The target is a cupin domain-containing protein from Methylobacterium, and the sequence shown may be just one domain of it. The binder, a nanobody, meets it at a site made of strands and loops.

Target sequence: MDGYETLQVVVDLEPNFVLGWHTHPGTEAGYTVGGGGELRAKGKEAQMLKPGSSWVTAAETPHMLQNGSEATKLFVTFTVQKGKPLSSPAPAPT

Starting nanobody: QVQLQESGGGLVQSGGSLRLSCAASRNILSFYSVGWYRQAPGNQRELVASINMYGKRKYVDSVKGRFTISRDIAENTVYLQMNSLNPEDTAVYYCKGVLLYGSVEEDYWGKGTQVTVSS

Numbering is sequential along each chain, without an antibody scheme. The site includes the target's strand residues E5 to L7 and V11 to L13, loop residues F17 and L19, and a loop from G83 to P89.

Binding outcomes here are computed from predicted structures, and neither is measured. Each step mutates the reference, the best design so far, which stays in place unless a variant beats it.

## Step 1: position 54

The mutation is Y to N at position 54 in CDR2, where the tyrosine rests against the target's V11, L13 and L19. This binder is predicted to hold the target far more loosely, and it has no reliable pose. A small polar side chain probably cannot cover that hydrophobic patch as a ring does.

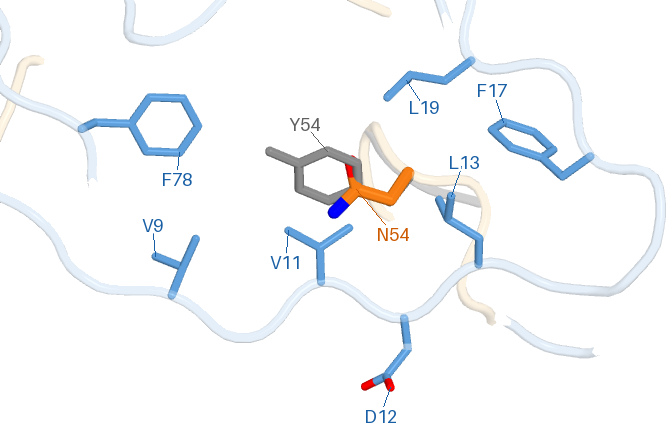
Y to N at position 54 near the target's V11, L13 and L19, with the old side chain gray, the new one orange and target residues blue. The close-ups each come from a single predicted structure, whose polar contacts are dashed; a bond that most other predictions lack is treated as absent in the text.

## Step 2: positions 30 and 102

The mutations are S to T at position 30 in CDR1 and G to S at position 102 in CDR3. The serine grazes the target's S87 and P89, and the glycine grazes its E5, L7, V80 and K84. For this binder, the pair is predicted to hinder binding. The pose becomes uncertain, and neither mutation can be singled out.

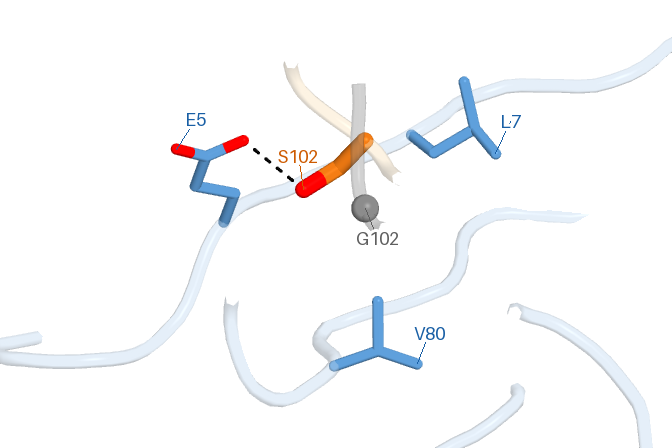
G to S at position 102, with the target's E5, L7 and V80.

## Step 3: position 53

The mutation is M to Y at position 53 in CDR2, where the methionine lies against the target's S87. Given this change, the model expects greatly diminished binding. No dependable pose emerges, perhaps because a rigid ring cannot fit where the flexible methionine does.

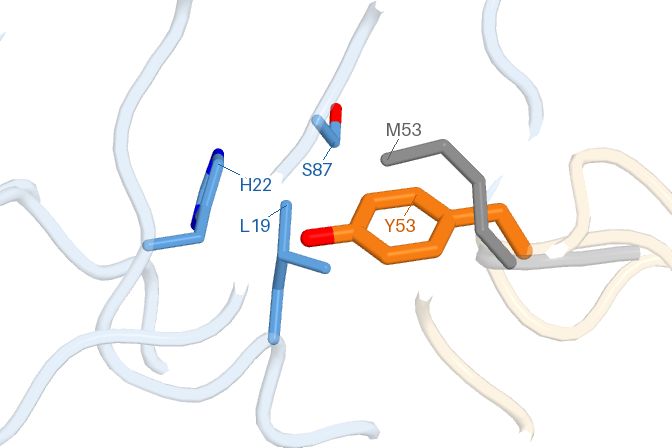
M to Y at position 53, with the target's L19, H22 and S87.

## Step 4: positions 54, 55 and 101

The mutations are Y to S at position 54, G to R at position 55 and Y to S at position 101. On the target, these residues respectively cover the V11, L13 and L19 patch, brush F17, and lie along G83, K84 and P85. For this variant, predicted binding deteriorates sharply, with no settled pose. Losing both rings probably removes much of the packing, though the arginine may also contribute.

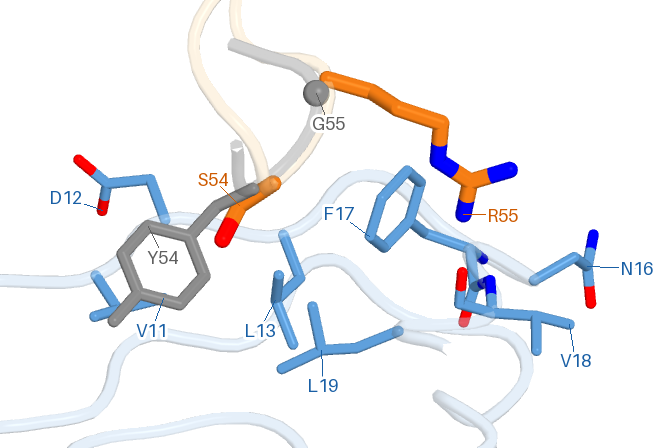
Y to S at position 54 and G to R at position 55, overlaid on the reference pose near the target's V11, L13, F17 and L19.

## Step 5: positions 56 and 101

The mutations are K to E at position 56, which lightly touches the target's D12, and Y to F at position 101, which lies on its G83 to P85. This binder is predicted to hold the target more loosely. The pose shifts: the binder's F101 moves to the target's L13 and F17, and E56 has no lasting contact. Repulsion between E56 and the target's D12 is plausible, but the missing hydroxyl could matter too.

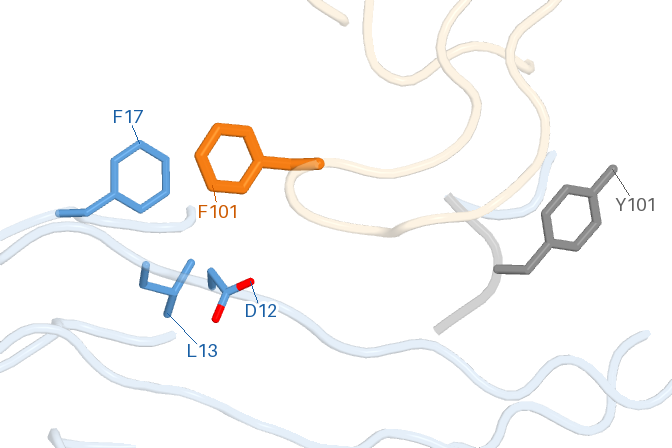
Y to F at position 101 near the target's D12, L13 and F17, with the old binder overlaid on the new pose.

## Step 6: positions 27 and 102

The mutations are N to F at position 27, which rests on the target's P89, and G to I at position 102, which skims its E5, L7, V80 and K84. Together they are predicted to hinder binding severely. The model cannot place the binder with confidence, and either larger side chain might crowd the interface.

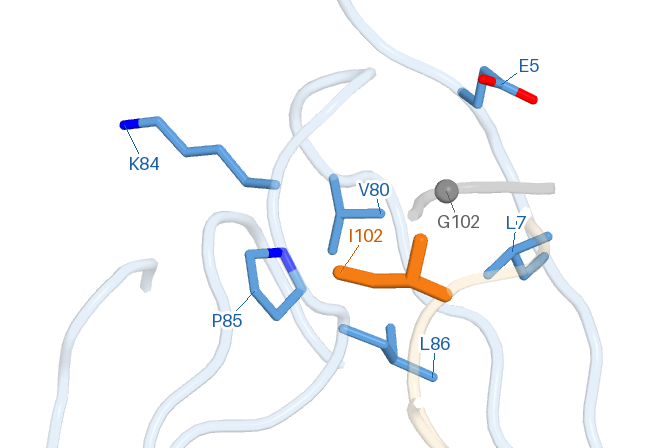
G to I at position 102, overlaid on the reference pose near the target's E5, L7, V80 and K84.

## Step 7: positions 30, 55 and 102

The mutations are S to Y at position 30, G to D at position 55 and G to W at position 102. The old residues make only glancing contact, respectively with the target's S87 and P89, its F17, and the area around its L7 and V80. Given these changes, the model expects much diminished binding and finds no reliable pose. The glycines may allow tight turns or close approach, but the three effects cannot be separated here.

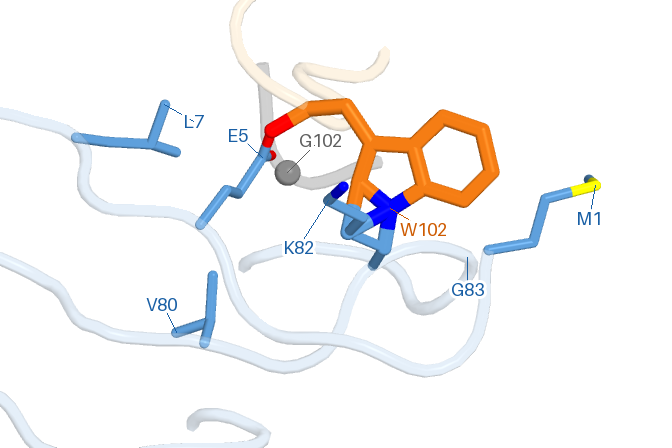
G to W at position 102, with the target's E5, L7 and V80.

## Step 8: positions 100 to 102

The mutations are L to A at position 100, Y to F at position 101 and G to S at position 102. The leucine packs against the target's L86 and shares a backbone hydrogen bond with it, while the tyrosine lines G83 to P85 and the glycine sits lightly by L7 and V80. For this variant, predicted binding deteriorates greatly, and the pose is unresolved. Alanine can keep a backbone bond but offers little packing, which is one possible cause.

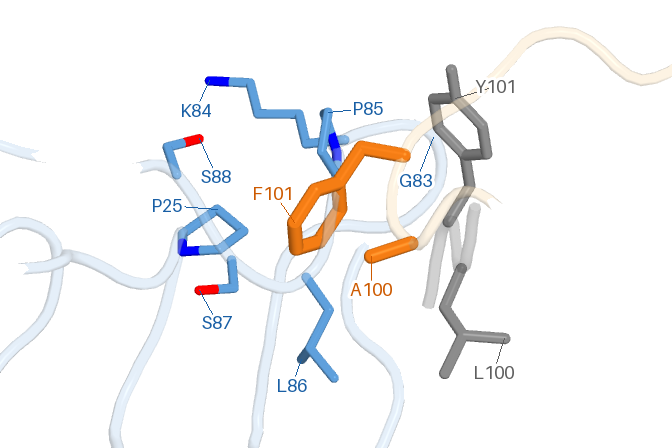
L to A at position 100 and Y to F at position 101, overlaid on the reference pose along the target's G83 to L86.

## Step 9: positions 30 and 55

The mutations are S to K at position 30, which brushes the target's S87 and P89, and G to V at position 55, which brushes its F17. This binder is predicted to hold the target far more loosely, without a trustworthy pose. Every variant replacing the binder's G55 has fared badly, which hints at a need for glycine, although each carries other mutations.

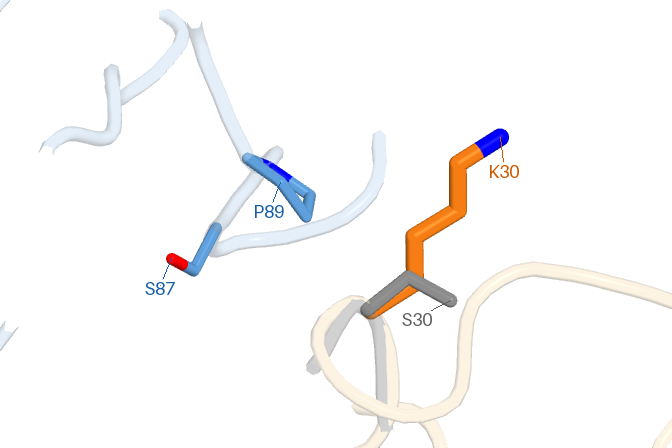
S to K at position 30, overlaid on the reference pose near the target's S87 and P89.

## Step 10: position 30

The mutation is S to Y at position 30, where the serine just reaches the target's S87 and P89. For this binder, it is predicted to help binding, and the variant becomes the reference. Y30 packs against the target's S88 and P89, and the binder's L29 also gains contact with P89. Aromatic rings pack well on proline, which may explain the gain. The loss in step 7 therefore probably involves the glycine replacements.

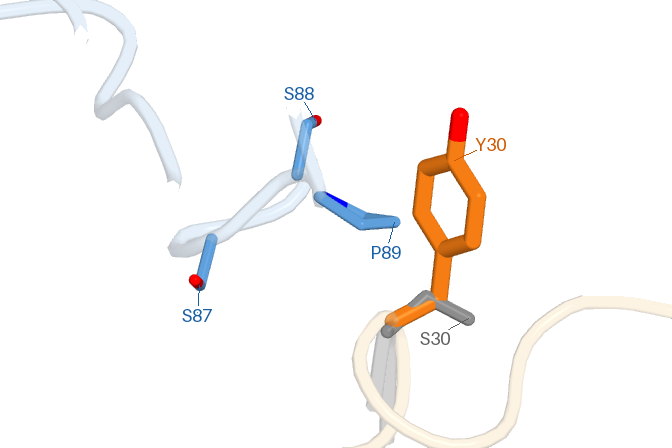
S to Y at position 30, with the target's S87, S88 and P89.

## Step 11: position 56

The mutation is K to P at position 56, where the lysine grazes the target's D12. Given this change, the model expects greatly diminished binding. The proline does pack against D12, but it has no positive charge to complement the aspartate and may distort CDR2.

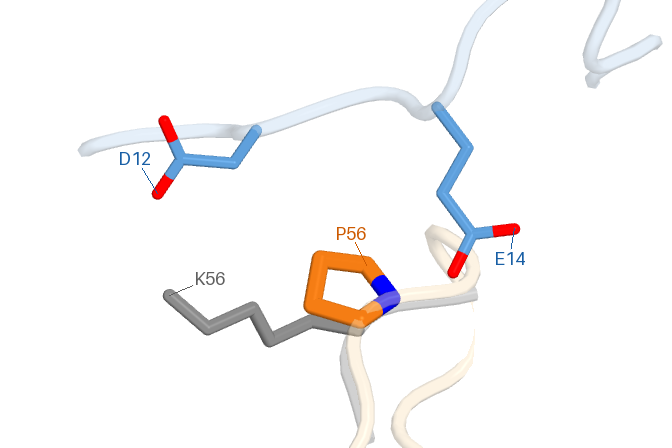
K to P at position 56, with the target's D12 and E14.

## Step 12: positions 54 and 56

The mutations are Y to F at position 54, on the target's V11, L13 and L19, and K to N at position 56, just touching its D12. For this variant, predicted binding deteriorates sharply. F54 keeps V11 and L19 but loses L13, while N56 packs on D12 and hydrogen-bonds to its backbone. The lost hydroxyl, the lost charge or both may outweigh that new bond.

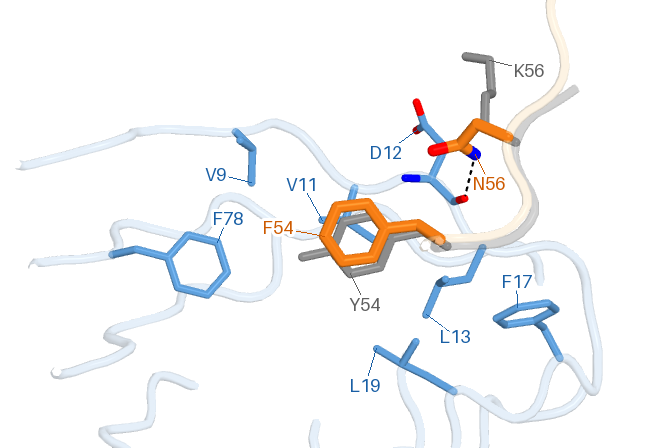
Y to F at position 54 and K to N at position 56, with the target's V11, D12, L13 and L19.

## Step 13: position 29

The mutation is L to S at position 29, where the leucine rests on the target's P89. This binder is predicted to hold the target about as well as the reference, which stays in place. Serine still meets P89, so the contact apparently needs little bulk.

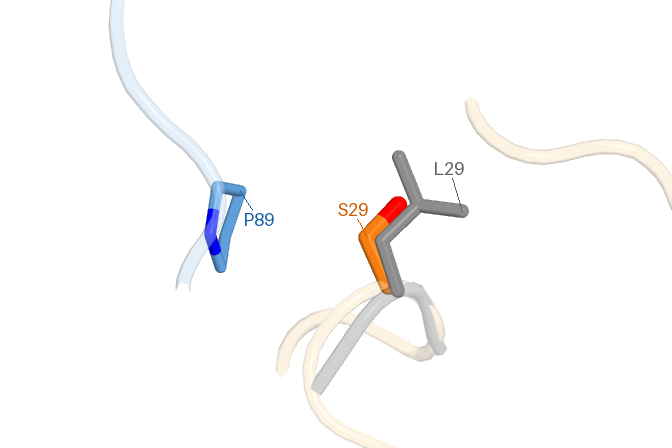
L to S at position 29, with the target's P89.

## Step 14: positions 29 and 101

The mutations are L to S at position 29, against the target's P89, and Y to R at position 101, against its G83, K84 and P85. For this binder, the pair is predicted to help binding, and both enter the reference. R101 packs on G83 and K84 and hydrogen-bonds to the G83 backbone, while the binder's L99 picks up P85. S29 still touches P89 and is neutral alone, so the gain probably comes from arginine, which combines a long packing surface with hydrogen-bond donors.

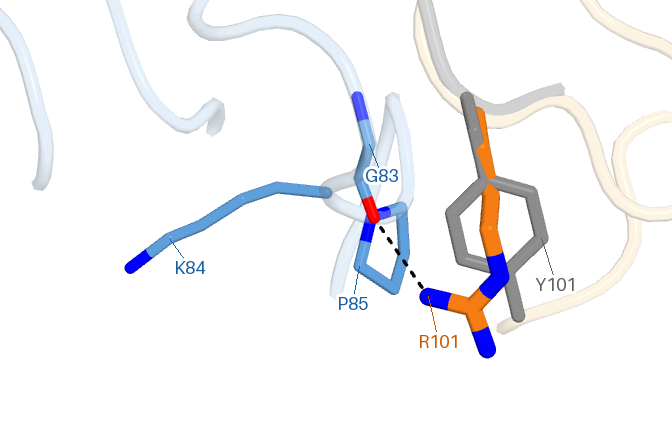
Y to R at position 101, with the target's G83, K84 and P85.

## Step 15: positions 103, 104 and 106

The mutations are S to R at position 103, V to R at position 104 and E to D at position 106. The serine hydrogen-bonds to the target's E5, including through the backbone, and the other two have no steady contact. Given these changes, the model expects improved binding, and all three are carried forward. R103 keeps the backbone bond to E5, packs on E5 and L7, and adds a hydrogen bond to the T6 backbone. R104 and D106 still lack steady contacts, so R103 is the likeliest contributor, though it is not tested alone.

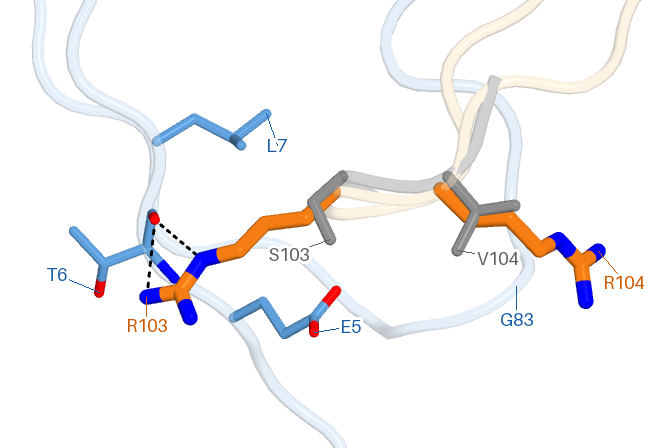
S to R at position 103 and V to R at position 104, with the target's E5, T6 and L7.

## Step 16: position 54

The mutation is Y to S at position 54, where the tyrosine covers the target's V11, L13 and L19. For this variant, predicted binding deteriorates greatly, and no convincing pose remains. As with asparagine, the hydrophobic patch is probably left uncovered, and the gains elsewhere do not compensate.

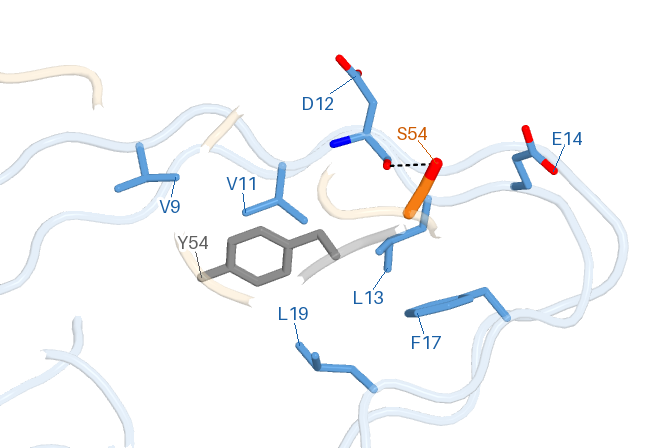
Y to S at position 54, with the target's V11, L13 and L19.

## The final design

The best design is the one from step 15, which carries S29, Y30, R101, R103, R104 and D106. It is predicted to bind far better than the start, with a confidently modelled interface.

Final nanobody: QVQLQESGGGLVQSGGSLRLSCAASRNISYFYSVGWYRQAPGNQRELVASINMYGKRKYVDSVKGRFTISRDIAENTVYLQMNSLNPEDTAVYYCKGVLLRGRREDDYWGKGTQVTVSS

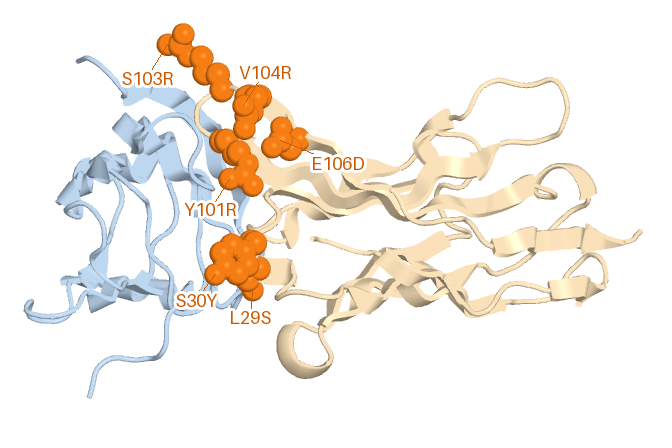
The final complex, with the target pale blue, the binder pale orange and side chains that differ from the start as orange spheres.

## What this target wants

The predictions favor tyrosine at binder position 54, over the target's V11, L13 and L19, and lysine at 56, which forms a salt bridge with the target's D12 in the final model.

Along the target's G83 to P89 loop, they favor a ring at binder position 30 against P85, S88 and P89, and an arginine at 101 that reaches the G83 backbone. The binder's Y32 and L100 on L86, L99 on P85, M53 on S87 and N27 on P89 complete that surface, while position 29 accepts leucine or serine. At the target's E5 to L7 strand, the favored design offers R103 for packing and backbone hydrogen bonds.

The predictions disfavor small polar residues at binder position 54, tyrosine at 53 and proline at 56. They also argue against replacing the binder's G55 or G102, shrinking L100 or putting an acid at 56, though that evidence comes only from combined mutations.